# Designing a minibinder against a DUF4404 family protein

How does a small protein grip a surface where charges of both signs sit among hydrophobic patches? It has to cover those patches while offering partners to the polar groups it takes out of water. That is the problem posed by this largely helical site on a DUF4404 family protein from a Burkholderiaceae bacterium.

Target sequence: MQSNPARTVNLDEVGELVEQLERDLAKARDSGAGLDILRAEVEQLRAALNVAQPSHHDVQMGLHGVRTRLDEVGDDLKSGALTGTEYLTRIGRLLGLG

Starting 90-residue minibinder: GFEELLKQVDEMMKEVPKKEEGEDLYNIAYDIIEEEAKELGNYYKREAEKELGGKLSRDEIMEIYKKVRKIAKYWYSEISKKIDEYLAKQ

Folding the sequences together gives this model.
């Protein structure tokens, strides 16, 4: 057993997260730089998923980036789907943090 | 800087917890990278605000973010390689 794969991430569940974030961000009113940056992180995570063979490391990196920016904006997402806290909890599960 | 980040991760791997805890190395390292990137971004913002004598526009903040994110992606790539190599030796 020479190569032990790095942790894997459930790509379908990450895709569902990204779809919900995209919908909530599209509903958000004109926002400051914080939500602009969150949108950019979500776009990067979508790009990591939208390849023939997604890299689990790249998806993991994108989840950490999105989590960091969600944490900074708090509950400024005023959608009806999920709150910022609910997104943070879901990302933690996807990363295997608890 | 980056050299100090590499030393911090290398020391973390030398203090490796039990086998079942070693699977969190990527998450721990990625949290450290994100924290360092936030500090770098805050540093760039403060320097730019000093030069301008006021608040940055949204576009200026976004340009700082893009610059920092490019650096952080390099950190992620190098740190992932080190962790991959360490785990392959297990």

The binder meets the target with its second and third helices, and each design applies script-chosen mutations to the best design so far. All structures and binding outcomes here are computational predictions, not experimental measurements.

1. Binder Arg58 to Trp, in helix 3, ranks far worse than the start. Arginine forms salt bridges with target Asp30 and Asp36, whereas tryptophan only packs against and hydrogen bonds to Asp36. Binder Tyr26, Ile61 and Met62 also lose contacts. A bulky, neutral ring seems a poor match for this acidic patch.

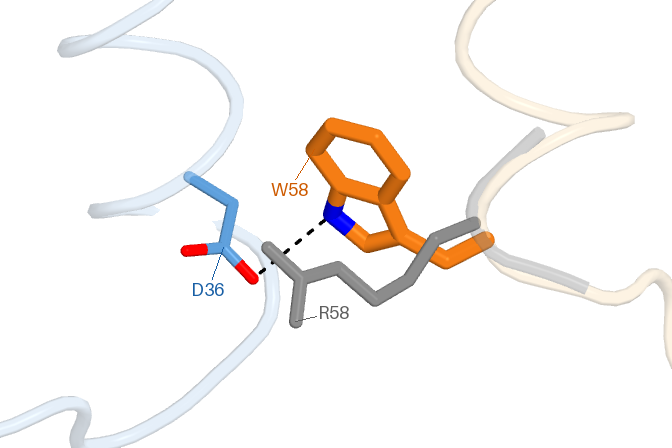
Arg58 to Trp beside target Asp36, with the old binder overlaid on the new pose: old side chain gray, new orange, target blue. The close-ups each come from a single predicted structure, whose polar contacts are dashed; only those that persist from model to model count as bonds in the text.

2. Asp31 to Glu in helix 2, with Tyr76 to Phe in helix 3, underperforms badly in silico. Originally the aspartate engages target His64 and Arg67, and the tyrosine rests on target Met61. The mutant cannot be placed reliably, so contacts cannot explain the drop.

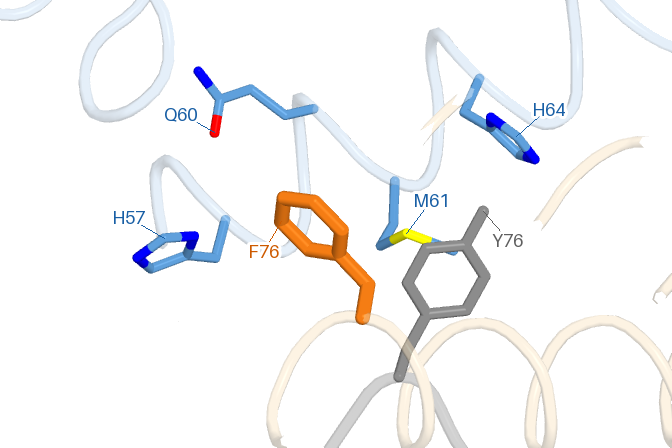
Tyr76 to Phe, with target His57, Gln60, Met61 and His64.

3. Binder Arg69 to Leu and Ala88 to Leu, both in helix 3, are together predicted to bind much worse. Position 69 trades a salt bridge with target Glu41 for packing against target Gln44, while position 88 only grazes the target either way. The lost charge pair is the likelier cause, though it is not isolated.

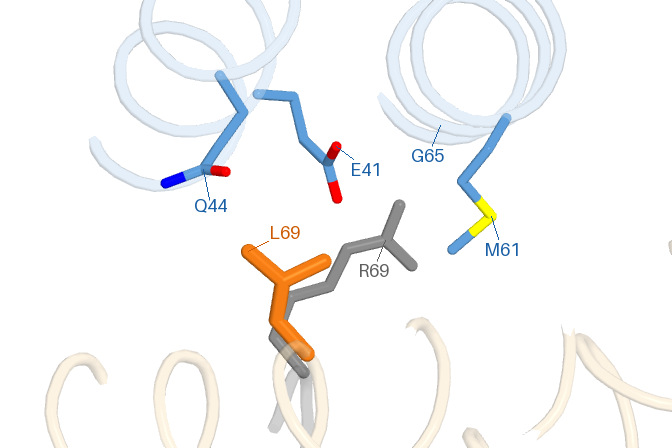
Binder Arg69 to Leu, with target Glu41 and Gln44.

4. Ser80 to Asp and Glu85 to Ala, in helix 3, rank better, and both are carried forward. Position 80 stays at the fringe, brushing target His57 and now Met61, while position 85 has no lasting contact before or after. Binder Glu34 gains packing against target Gly65, but the contacts offer no clear explanation.

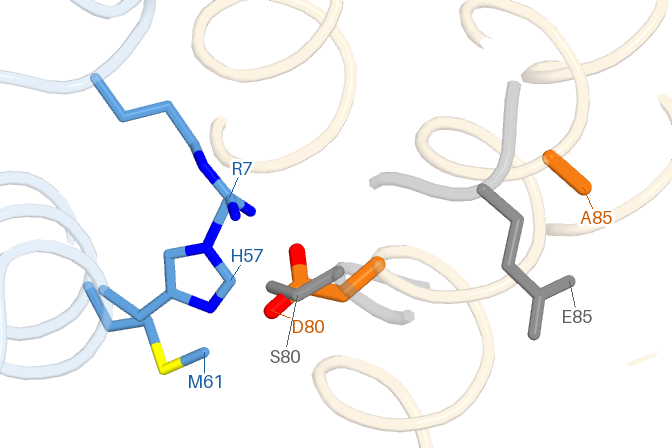
Ser80 to Asp and Glu85 to Ala, with target Arg7, His57 and Met61.

5. Glu23 to Asn, in helix 2, ranks about level with the best design so far and is not kept. Asparagine packs against Arg7 in a target loop, which glutamate only skims, yet the closer contact brings no evident benefit.

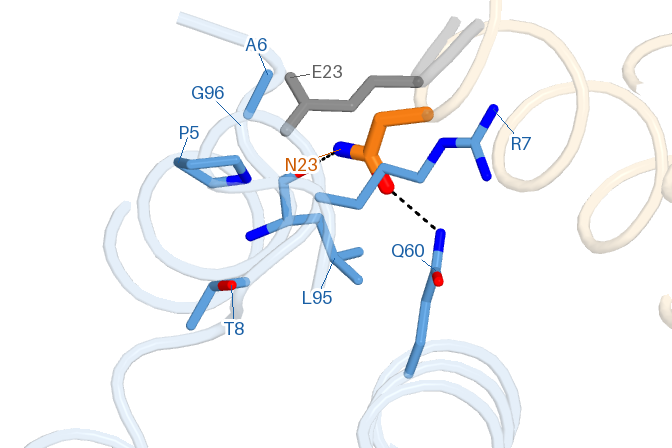
Glu23 to Asn, with target Ala6, Arg7 and Gln60.

6. Asp31 to Phe leaves the ranking essentially unchanged and is set aside. A hydrogen bond to target His64 and a salt bridge with target Arg67 give way to packing against that arginine, and binder Lys38 gains contact with target Thr68. The new packing may offset the lost polar bonds.

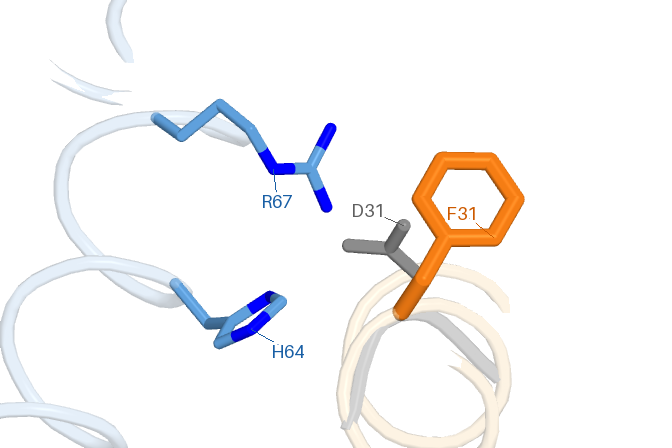
Asp31 to Phe, with target His64 and Arg67.

7. Asn27 to Phe with Glu35 to Ile, in helix 2, is inferior by the score. Asparagine hydrogen bonds to target Gln60, His64 and the Leu95 backbone. Phenylalanine packs in the same area without those bonds, and binder Tyr30 loses contacts too. Since position 35 hardly reaches the target, the missing bonds are the more plausible cause.

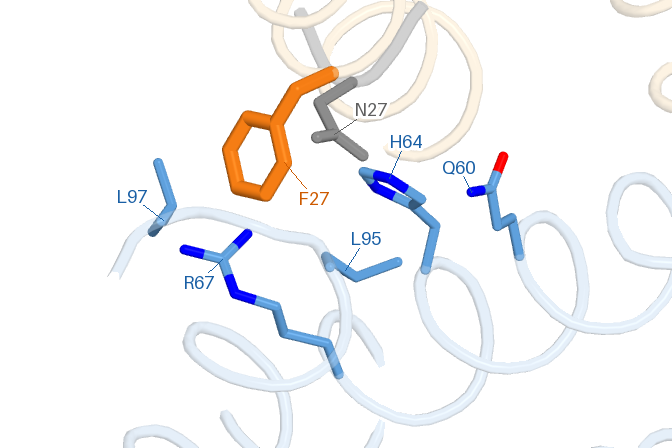
Asn27 to Phe, with target Gln60, His64, Leu95 and Leu97.

8. Tyr30 to Ser in helix 2 and Ile61 to Lys in helix 3 are predicted to destabilize the complex greatly. Tyrosine spans target Gln60, Met61 and His64, but serine reaches only His64. Lysine retains isoleucine's contact with target Ala33. Losing the ring's coverage may be costly, although the added charge could contribute.

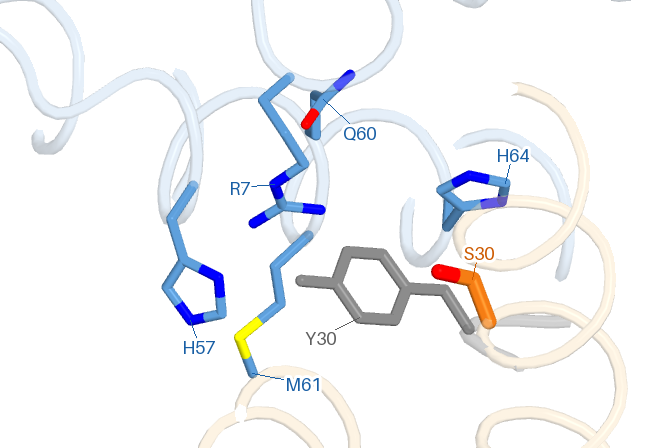
Tyr30 to Ser, with target Gln60, Met61 and His64.

9. Tyr26 to Arg, in helix 2, outperforms the best design so far in silico and is carried forward. Where tyrosine lies against target Arg7, arginine packs against and hydrogen bonds to target His57. Binder Glu23 now packs against target Arg7 and binder Lys38 against target Arg69, though binder Asp31 loses its hydrogen bond. A long, flexible donor seems well suited to reaching the histidine.

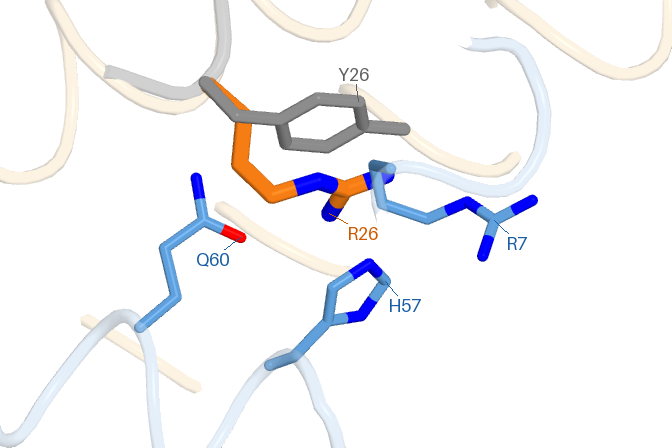
Tyr26 to Arg, with target Arg7, His57 and Gln60.

10. Glu23 to Arg plus Tyr76 to Gln ranks about the same, so neither stays. Position 23 swaps its salt bridge with target Arg7 for a like-charge approach, but adds a backbone hydrogen bond with target Gln60. Glutamine preserves contact with target Met61 and hydrogen bonds to target Asp58. Gains and losses may cancel.

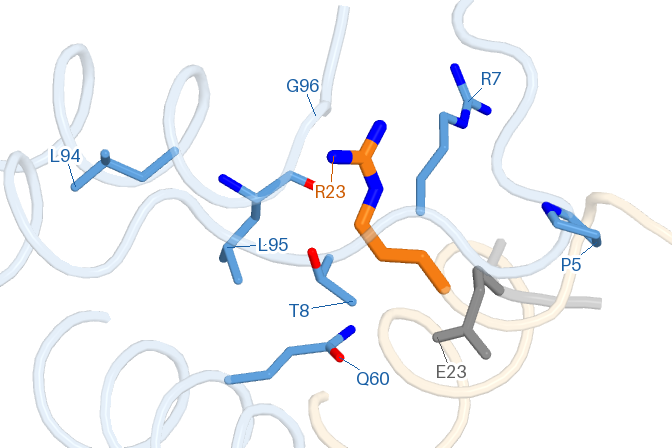
Glu23 to Arg, with target Pro5, Arg7 and Gln60.

11. Lys38 to Arg in helix 2, with Ile61 to Gln, makes little predicted difference and is not retained. Arginine keeps lysine's contacts with target Arg69 and Glu72 and adds Thr68, while glutamine still meets target Ala33. Both replacements appear able to do the old job.

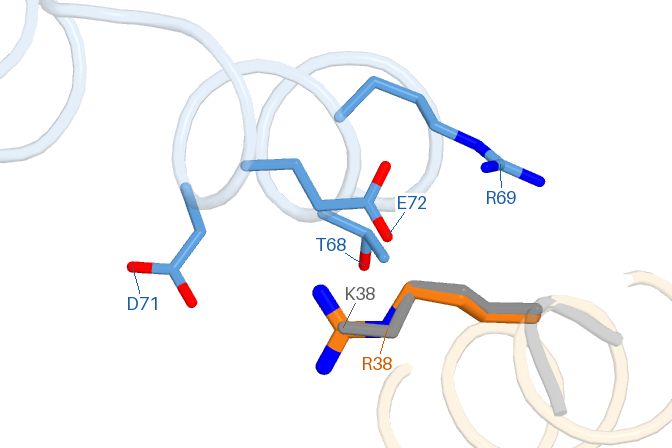
Lys38 to Arg, with target Thr68, Arg69, Asp71 and Glu72.

12. With Asp80 to Trp, the design is predicted to bind far worse. Aspartate scarcely reaches the target, whereas tryptophan packs against target His57. Binder Tyr30 also engages that histidine, and binder Arg26 loses its hold on it. The large ring probably disrupts a more favorable arrangement, despite making new contact.

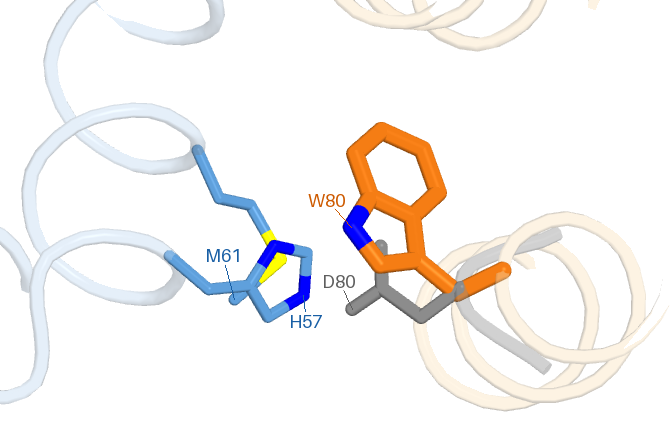
Asp80 to Trp, with target His57 and Met61.

13. Glu23 to Asn, now in a binder carrying Arg26, again ranks about level and is dropped. The salt bridge with target Arg7 is replaced by hydrogen bonds to target Gln60 and the Ala6 backbone, apparently an even exchange.

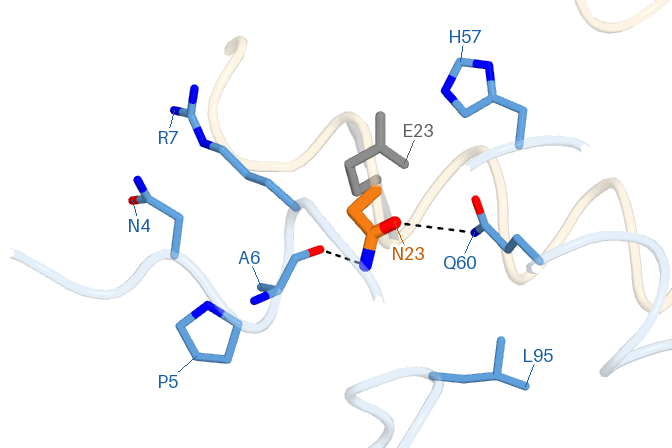
Glu23 to Asn, with target Ala6, Arg7, His57 and Gln60.

14. Arg58 to Tyr with Ile61 to Phe is markedly inferior by the score. Tyrosine touches target Asp36 but cannot reproduce the salt bridge. Phenylalanine extends from target Ala33 to Ile37, while binder Met62 loses its packing and binder Arg26 its hydrogen bond. Lost charge would fit design 1, but crowding may also matter.

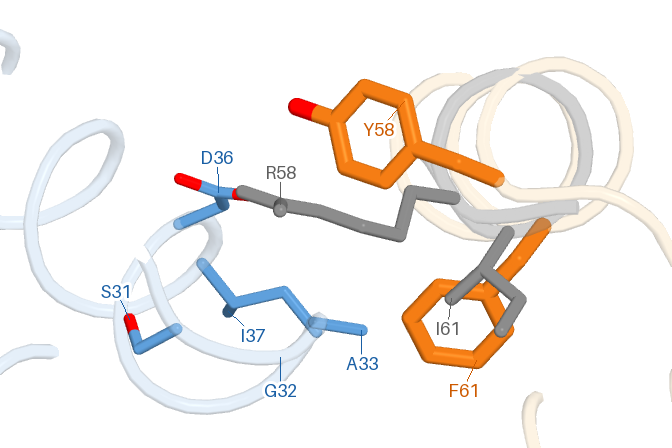
Arg58 to Tyr and Ile61 to Phe, with target Ala33, Asp36 and Ile37.

15. Binder Glu35 to Thr and Arg69 to Lys roughly tie with the best design so far, which stays in place. Position 35 gives up only a glancing contact with target Thr68. Lysine maintains the salt bridge with target Glu41 and the packing against target Gln44, suggesting that either positive side chain serves.

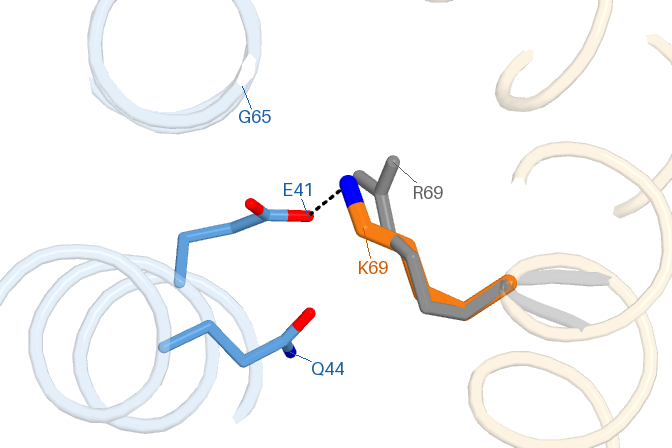
Binder Arg69 to Lys, with target Glu41, Gln44 and Gly65.

16. Arg58 to Gln and Met62 to His, in helix 3, rank much worse. Glutamine hydrogen bonds to the backbone of target Ser31 but forfeits the salt bridge with target Asp36. Histidine only brushes target Asp36 and Ile37, where methionine packs. Either loss could account for the result.

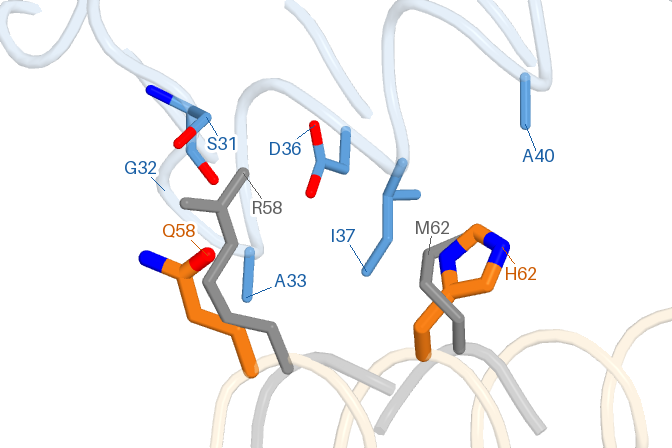
Arg58 to Gln and Met62 to His, with target Ser31, Asp36 and Ile37.

17. Binder Lys38 to Arg with Arg69 to Asn underperforms severely in silico. The modeled placement is too uncertain to show new contacts. Because Arg38 is tolerated in design 11, suspicion falls on neutral asparagine, which cannot form the salt bridge with target Glu41.

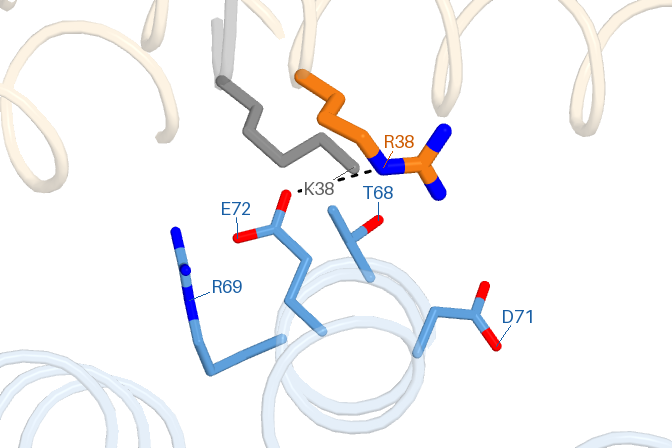
Lys38 to Arg, with target Thr68, Arg69 and Glu72.

18. Asp24 to Lys, in helix 2, leaves predicted binding about the same and is not adopted. Neither side chain makes lasting contact with the target, which probably explains why reversing the charge matters so little.

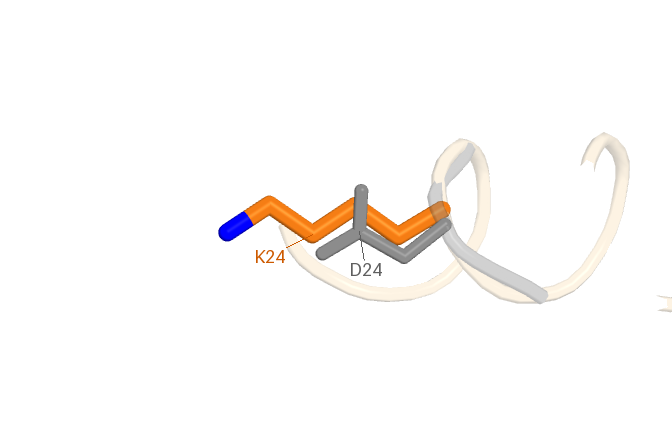
Asp24 to Lys, with no target residue near enough to draw.

The overall best is design 9, which carries Tyr26 to Arg, Ser80 to Asp and Glu85 to Ala. It ranks better than the start, and its interface is predicted with confidence.

Final sequence: GFEELLKQVDEMMKEVPKKEEGEDLRNIAYDIIEEEAKELGNYYKREAEKELGGKLSRDEIMEIYKKVRKIAKYWYSEIDKKIDAYLAKQ

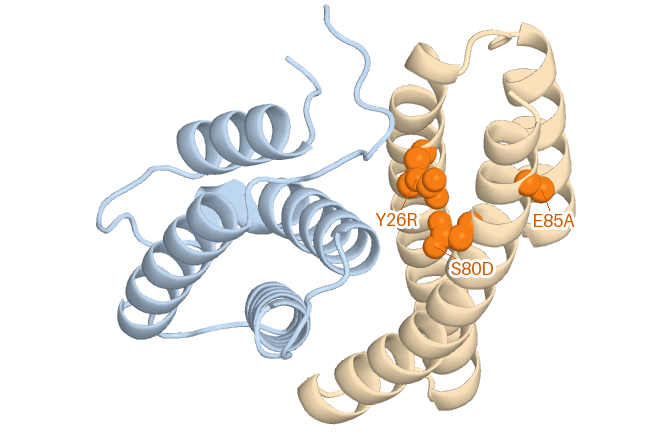
The final complex, with the target pale blue, the binder pale orange and the mutated side chains as orange spheres.

On binder helix 3, the predictions favor positive charges facing target acids: arginine at 58 for Asp36, and arginine or lysine at 69 for Glu41. Every design that removes either charge ranks far worse, although only position 58 is tested alone. Between them, binder Met62 and the unvaried Tyr65 cover target Ile37.

On binder helix 2, they favor arginine at 26 to reach target His57 and, judging from paired mutations, a hydrogen-bonding asparagine at 27 and a broad aromatic side chain at 30. Binder positions 23, 24 and 31 each accept quite different chemistry. The changes to avoid are trading the helix 3 salt bridges for neutral contacts and placing a bulky ring at binder position 80.